Biochemist: Our target is a TolC family protein from Zunongwangia pacifica, possibly just one domain of it.

Its sequence is: MAEEVKVEGAFITSLKRNNAKIREDRAQAIVEAAQLNYKRTVEDLEMNIKQMKREQENMLDLSPTTAISLVLASDFDSVEYTKKDIELGIKIREAEIKLDIAKKRYAYLFGGE

The starting design, a 90-residue minibinder, is: SSEELIERLFEALARSVERQNEAARVVRDPDSSPEERAEAKAIIERALAELKAVTEEVEEDEDIDLEPYYRSTMKLNIILLKALIELLSQ

In silico complex, binder last:
């Protein structure tokens, strides 16, 4: 009687331990996947910012010949051209703010890792 | 003050873009007179001098709170003003 109850109790306890281990392994995998996604978000923002800053630098790297061709174009509008440069700079600043937030969120959630 | 300098920068940029569009129309107009081209050139030279002076003051002011994209825009406008002076000098 006591041995039979003990055997049934040990069996049930073993099943509960296996289920707990499976749930823990799944939870850990979910956390690791989430951490990777947050890290990739930071990396994607960093790459996007670098690309936009290079585009802005390329707008400033105008040879005298290229600048002359630009202002001679029949559709040249200095207001629109200046607006495009400012809009690119605003996009860069917005992405930098998003990057700062994403980095702080990553550090908060996954802290010392 | 830095606030007064930023206002002068925005005014110089606004004049620069307006003068550029005016000068570009003169340059592209085959009927523009030598007098019209000389006037356009003088206007662009004054706009360039104004923008360069403000840009130098901005670069010397270490405490100025100006977003980096305005510094890009100052450089771009100087390049375009110089291109127009080149065309009006032909």
């Amino acid at each position: 009687m006591a041995e039979e109850v003990k055997v049934e109790g040990a069996f049930i306890t073993s099943l509960k331990r296996n289920n707990a281990k499976i749930r823990e392994d799944r939870a850990q995998a979910i956390v690791e996947a989430a951490q990777l996604n947050y890290k990739r978000t930071v990396e994607d923002l960093e790459m996007n910012i670098k690309q936009m800053k290079r585009e802005q630098e390329n707008m400033l790297d105008l040879s005298p010949t290229t600048a002359i061709s630009l202002v001679l174009a029949s559709d040249f509008d200095s207001v629109e051209y200046t607006k495009k440069d400012i809009e690119l700079g605003i996009k860069i600043r917005e992405a930098e703010i998003k990057l700062d937030i994403a980095k702080k969120r990553y550090a908060y959630l996954f802290g010392g890792e | 003050s830095s606030e007064e300098l930023i206002e002068r920068l925005f005014e110089a940029l606004a004049r620069s873009v307006e003068r550029q569009n005016e000068a570009a129309r003169v340059v592209r107009d085959p009927d523009s007179s030598p007098e019209e081209r000389a006037e356009a050139k003088a206007i662009i030279e004054r706009a360039l001098a104004e923008l360069k002076a403000v840009t130098e003051e901005v670069e010397e002011d270490e405490d100025i709170d100006l977003e980096p994209y305005y510094r890009s825009t100052m450089k771009l406008n100087i390049i375009l003003l110089k291109a127009l002076i080149e065309l009006l000098s032909q």

What is the site like?

Structural biologist: It is mostly helical, mixing hydrophobic target residues such as Ile68, Val71 and Ile86 with charged ones such as Asp77, Asp85 and Arg93. The binder faces it with helices 1 and 3. Every structure and binding effect we discuss is computed, not measured in a laboratory.

Biochemist: The first round makes the binder swaps p.Ser72Thr/p.Leu80Ala. What happens?

Structural biologist: They are predicted to diminish binding greatly. On helix 3, Ser72 hydrogen-bonds to target Asp85, while Leu80 rests against the target's Val71, Phe76 and Tyr81. The variant cannot be placed reliably. Alanine may leave that hydrophobic patch underfilled, though the swaps aren't separated.

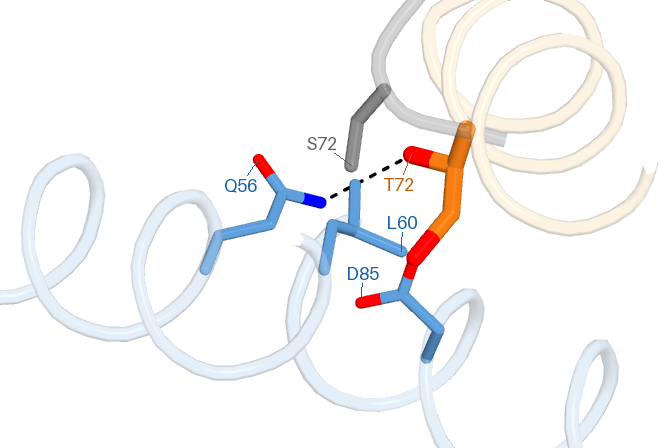
The p.Ser72Thr swap, old side chain gray and new orange, with target Gln56, Leu60 and Asp85 in blue. Throughout, dashed lines are the polar contacts of just the one model drawn; the discussion ignores those that don't recur across predictions.

Biochemist: What about p.Ala24Asp/p.Ala83Leu?

Structural biologist: That is expected to be a much weaker binder, with no dependable pose. Binder Ala24 grazes target Val71 and Phe76, and binder Ala83 meets target Ala67 and Ile68. A charge beside greasy residues, or bulk in a tight space, could be responsible.

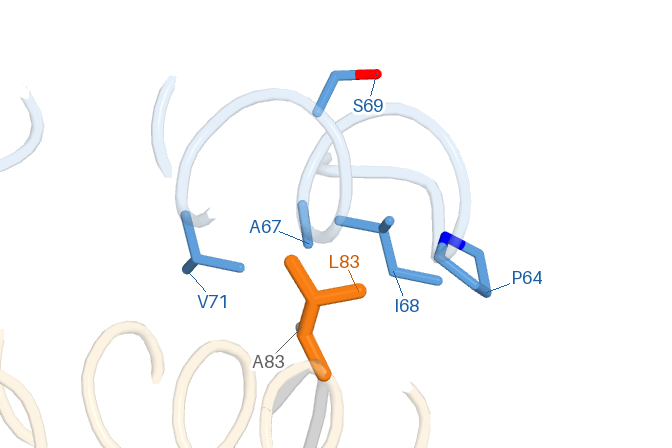
The p.Ala83Leu swap, overlaid on the earlier pose, near target Ala67 and Ile68.

Biochemist: And p.Asn21Met/p.Glu67Arg/p.Leu84Thr?

Structural biologist: The calculation disfavors it. Binder position 21 trades hydrogen bonds with target Asp77 and Ser78 for contact with Val79. Arginine at 67 loses the salt bridge to target Arg93, and threonine at 84 hardly reaches target Val71, which leucine covers. Any of these losses might contribute.

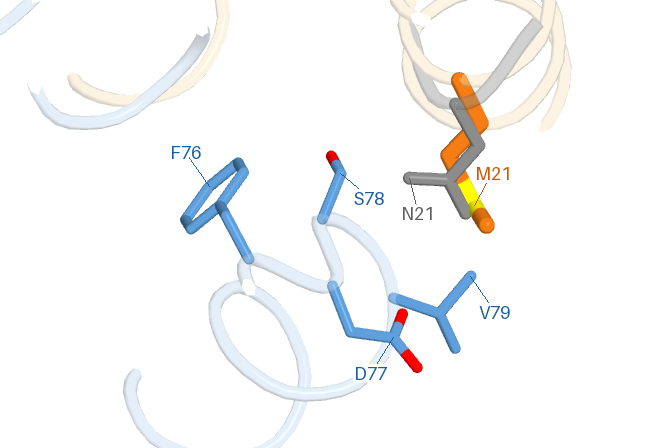
The p.Asn21Met swap beside target Asp77, Ser78 and Val79.

Biochemist: How does p.Thr73Ser/p.Lys75Leu/p.Glu86Gln fare?

Structural biologist: Predicted binding is about the same, so the starting design stays. Serine keeps threonine's hydrogen bonds to target Asp85 and its contact with Ile86, while glutamine still meets target Ile68. Binder position 75 loses only a glancing touch on target Leu60.

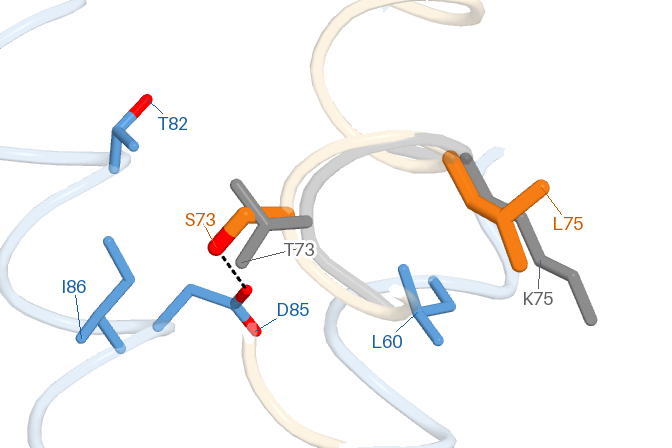
The p.Thr73Ser/p.Lys75Leu swaps with target Leu60, Asp85 and Ile86.

Biochemist: What comes of p.Ile79Leu/p.Leu87Phe?

Structural biologist: The pair is expected to reduce affinity. Binder position 79 shifts from target Leu62 to Leu60, and phenylalanine retains leucine's contacts with target Ile68 and Leu72. Meanwhile binder Leu80 loses target Val71 and Phe76, suggesting that the new shapes disturb neighboring packing.

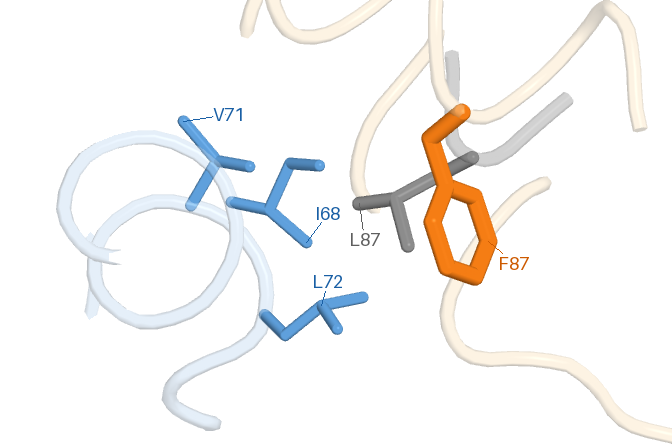
The p.Leu87Phe swap against target Ile68, Val71 and Leu72.

Biochemist: And p.Val17Ala/p.Val27Ala?

Structural biologist: Expected affinity hardly moves, and neither swap is kept. On helix 1, Ala17 still meets target Ser78 and Val79 but no longer reaches Thr82. Binder position 27 only brushes target Leu72 either way, so both valines seem dispensable.

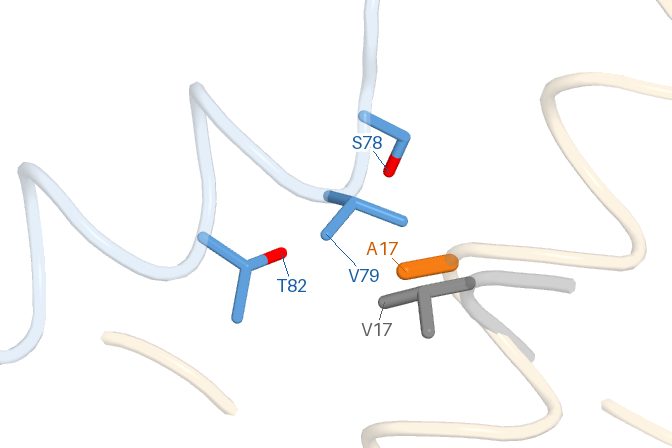
The p.Val17Ala swap near target Ser78, Val79 and Thr82.

Biochemist: What does p.Asn21His/p.Leu87Met do?

Structural biologist: It is strongly disfavored by the calculation. Binder Asn21 hydrogen-bonds to target Asp77 and the Ser78 backbone, and binder Leu87 lies against target Ile68 and Leu72. The variant has no trustworthy placement, so its contacts can't tell us which swap matters.

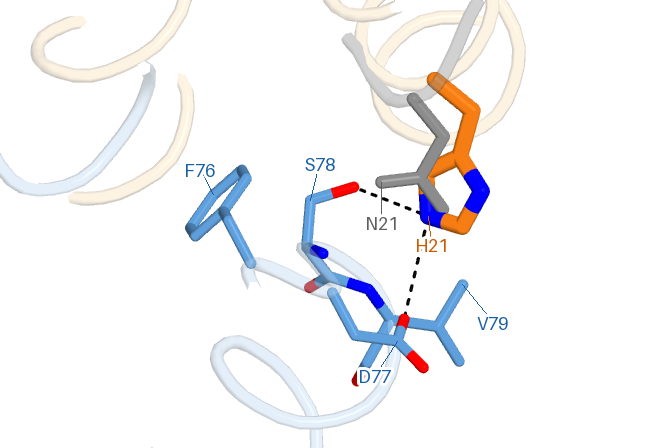
The p.Asn21His swap beside target Asp77 and Ser78.

Biochemist: How about p.Asn21Leu/p.Val27Leu?

Structural biologist: These are predicted to diminish binding sharply, leaving the pose uncertain. Since binder Val27 scarcely meets target Leu72, I suspect position 21, where a branched hydrophobe may sit poorly beside target Asp77.

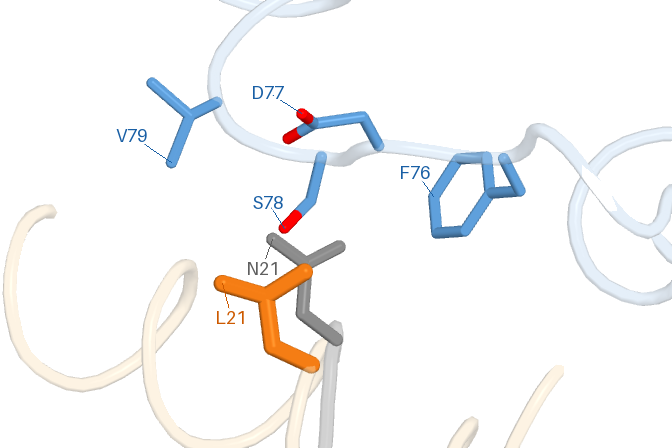
The p.Asn21Leu swap with target Phe76, Asp77 and Ser78.

Biochemist: And p.Arg28Leu/p.Leu76Ile/p.Ile79Pro?

Structural biologist: A far weaker binder is expected, and no reliable complex emerges. Binder Arg28 hydrogen-bonds to the backbone of target Val71 and Ala73, which a leucine side chain cannot do. Binder Leu76 contacts target Tyr81 and Asp85, and binder Ile79 contacts target Leu62. Proline could also distort helix 3, so there are several suspects.

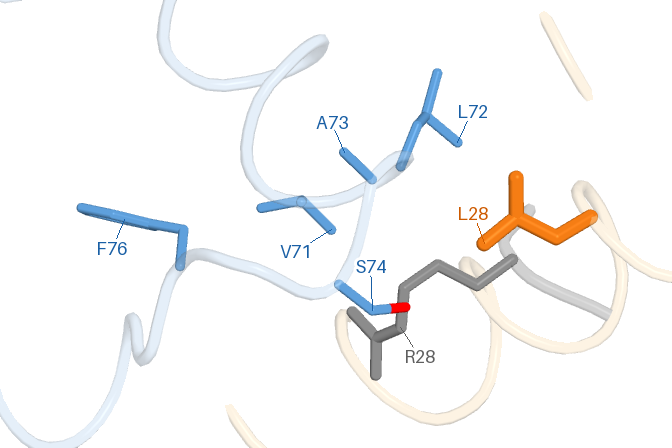
The p.Arg28Leu swap near target Val71, Ala73 and Ser74.

Biochemist: What happens with p.Thr73Ala/p.Leu76Ile?

Structural biologist: This pair is predicted to boost binding and gives the best design so far, so both swaps carry forward. Binder Ala73 gives up a side-chain hydrogen bond to target Asp85 but keeps the backbone one and the contact with Ile86. Binder Ile76 retains target Tyr81 and Asp85 while adding Met59 and Leu60, and binder Tyr70 now meets target Ile86. Broader hydrophobic packing plausibly explains the gain, though neither swap can claim it alone.

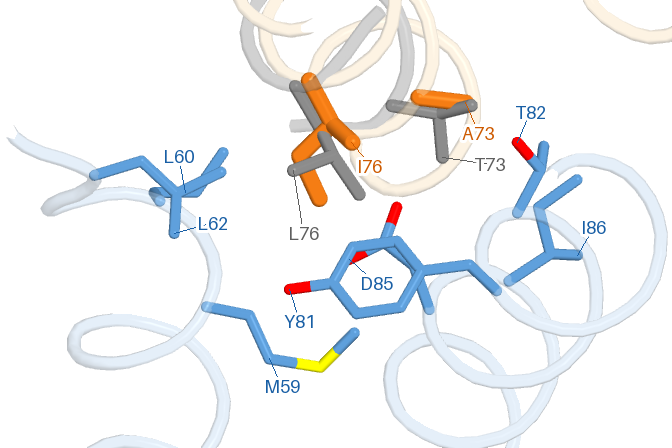
The p.Thr73Ala/p.Leu76Ile swaps among target Met59, Leu60, Tyr81, Asp85 and Ile86.

Biochemist: How does p.Arg28Tyr/p.Ile76Val/p.Glu86Leu compare with that?

Structural biologist: It is expected to reduce affinity substantially. Tyrosine touches target Ser74 but lacks arginine's hydrogen bonds to the target backbone. The shorter valine keeps target Leu60 and Tyr81 while losing Met59 and Asp85, and binder position 86 lets go of target Ile68. The grip appears to loosen along both helices.

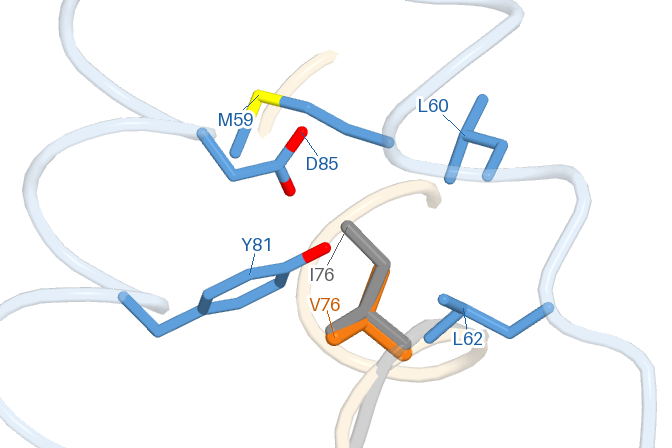
The p.Ile76Val swap with target Met59, Leu60, Tyr81 and Asp85.

Biochemist: And p.Val17Ala/p.Ala24Ser?

Structural biologist: The calculation has no real preference, so nothing is adopted. Binder Ala17 again loses target Thr82. Serine keeps the contact with target Phe76 and adds a hydrogen bond to the Val71 backbone, but binder Arg28 loses its bond to target Ala73. These changes may cancel.

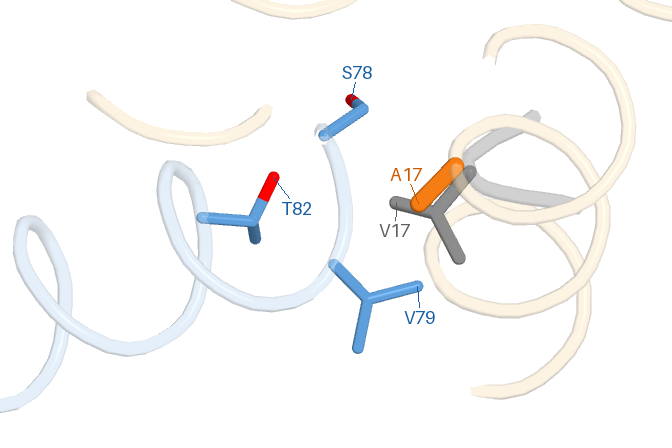
The p.Val17Ala swap beside target Ser78, Val79 and Thr82.

Biochemist: What about p.Val17Leu/p.Glu67Asp?

Structural biologist: Binding is predicted to stay level, and the best design so far stands. Leucine keeps valine's partners and gains a backbone hydrogen bond to target Ser78, while binder Gln20 loses its bond there. Aspartate forms a salt bridge with target Arg93, which glutamate only skims in this design. Evidently a new salt bridge needn't bring a net gain.

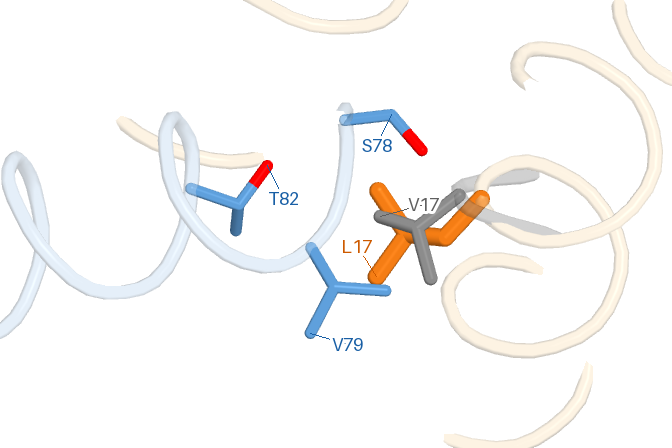
The p.Val17Leu swap against target Ser78, Val79 and Thr82.

Biochemist: What comes of p.Val17Thr/p.Arg28Val?

Structural biologist: The calculation heavily disfavors it and settles on no clear pose. Binder position 17, facing target Ser78, Val79 and Thr82, tolerates alanine and leucine. That points toward the loss of binder Arg28's reach to the target backbone, although polar threonine could contribute.

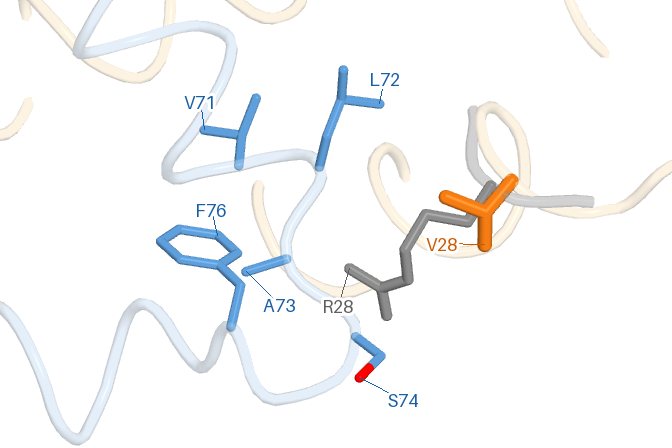
The p.Arg28Val swap, overlaid on the earlier pose, near target Val71, Leu72 and Ala73.

Biochemist: And p.Tyr69Phe/p.Ser72Thr/p.Ala73Met?

Structural biologist: This is expected to be a much weaker binder, with its placement unresolved. Beforehand, binder Tyr69 lies along target Ile86, Gly89 and Ile90, while binder Ser72 and the Ala73 backbone hydrogen-bond to target Asp85. Larger residues may crowd that aspartate. Threonine at 72 also features in the first round, but again it isn't isolated.

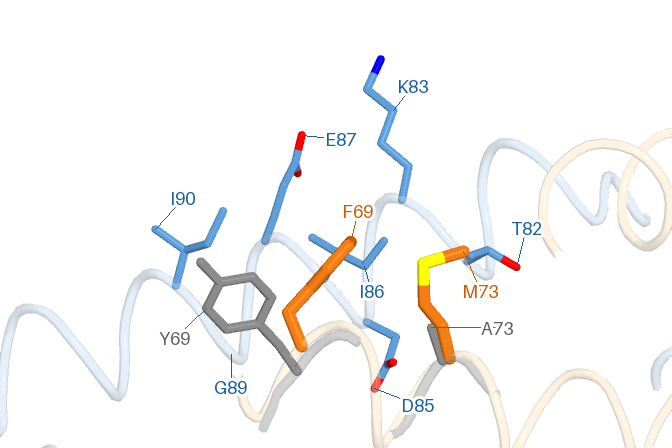
The p.Tyr69Phe/p.Ala73Met swaps, overlaid on the earlier pose, with target Asp85, Ile86, Gly89 and Ile90.

Biochemist: How does p.Asn21Tyr/p.Lys75Leu fare?

Structural biologist: It is predicted to diminish binding severely, and no convincing complex forms. Binder Lys75 only grazes target Leu60, and leucine there is tolerated in an earlier combination. The likelier problem is a bulky ring replacing binder Asn21 against target Asp77 and Ser78.

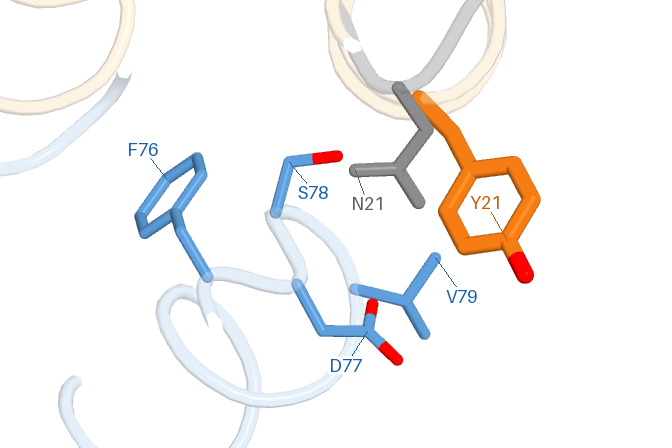
The p.Asn21Tyr swap near target Asp77, Ser78 and Val79.

Biochemist: What does p.Ile64Glu/p.Tyr69Val/p.Arg71Gly do?

Structural biologist: Together they are expected to enhance affinity, and this becomes the best design so far. Valine keeps target Ile90, leaves Ile86 and Gly89, and picks up Arg93. Binder positions 64, in a loop, and 71, in helix 3, have no consistent target contact before or after. Elsewhere, binder Asp65 gains a salt bridge to target Arg93, and binder Ser72 and Leu80 reach target Gln56 and Ala67, respectively. Helix 3 may be settling more snugly, but the credit belongs to the set.

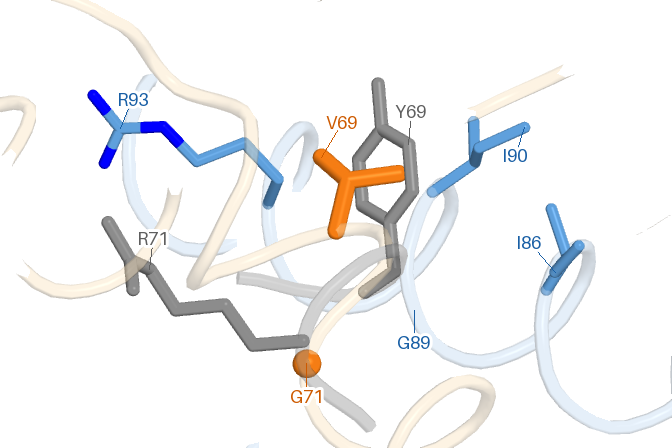
The p.Tyr69Val/p.Arg71Gly swaps with target Ile86, Ile90 and Arg93.

Biochemist: And p.Val17Met/p.Asn21Glu?

Structural biologist: Predicted affinity is essentially unchanged, so these aren't kept. Methionine holds target Val79 and Thr82 but loses Ser78. Glutamate makes no lasting contact, giving up asparagine's hydrogen bonds to target Asp77 and Ser78. The contacts don't explain why this costs so little, but those bonds seem not to be essential.

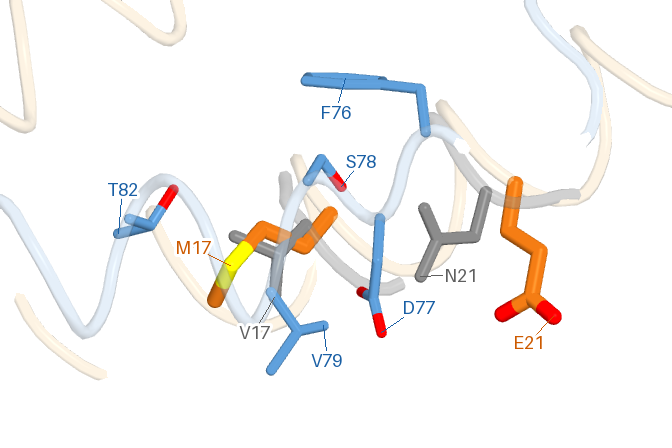
The p.Val17Met/p.Asn21Glu swaps beside target Asp77, Ser78, Val79 and Thr82.

Biochemist: Which design comes out best overall?

Structural biologist: The one carrying p.Ile64Glu/p.Tyr69Val/p.Arg71Gly/p.Thr73Ala/p.Leu76Ile. It is expected to be a far stronger binder than the start, and its interface is predicted with confidence.

Its sequence is: SSEELIERLFEALARSVERQNEAARVVRDPDSSPEERAEAKAIIERALAELKAVTEEVEEDEDEDLEPVYGSAMKINIILLKALIELLSQ

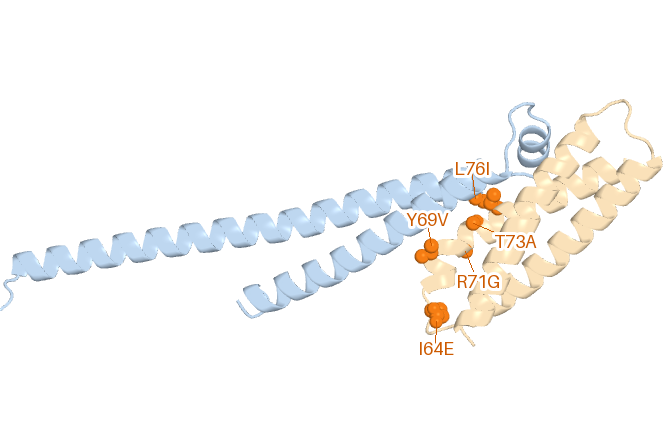
The whole final complex, target pale blue and binder pale orange, with side chains that differ from the start as orange spheres.

Biochemist: So what does this target want from a binder?

Structural biologist: The predictions favor a closely fitted hydrophobic face on helix 3. Binder Ile76 spans target Met59, Leu60 and Tyr81, while binder Ile79, Leu80, Ala83, Leu84 and Leu87 cover the target surface around Leu62, Ile68, Val71 and Phe76. They also favor small residues at binder positions 72 and 73, hydrogen-bonding to target Asp85, and an arrangement that brings the binder's compact Val69 and acidic Asp65 to target Arg93.

On helix 1, they favor keeping Arg28 as a long hydrogen-bond donor to the target backbone. Binder position 17 accepts several hydrophobic sizes, and position 21 suits asparagine, with glutamate tolerated in one pairing.

The calculation disfavors combinations that put rings or hydrophobes at binder position 21, charge at 24, added bulk at 72, 73, 83 or 87, smaller residues at 76, 80 or 84, or proline within helix 3. Because every round combines swaps, each of these position-by-position lessons remains an inference.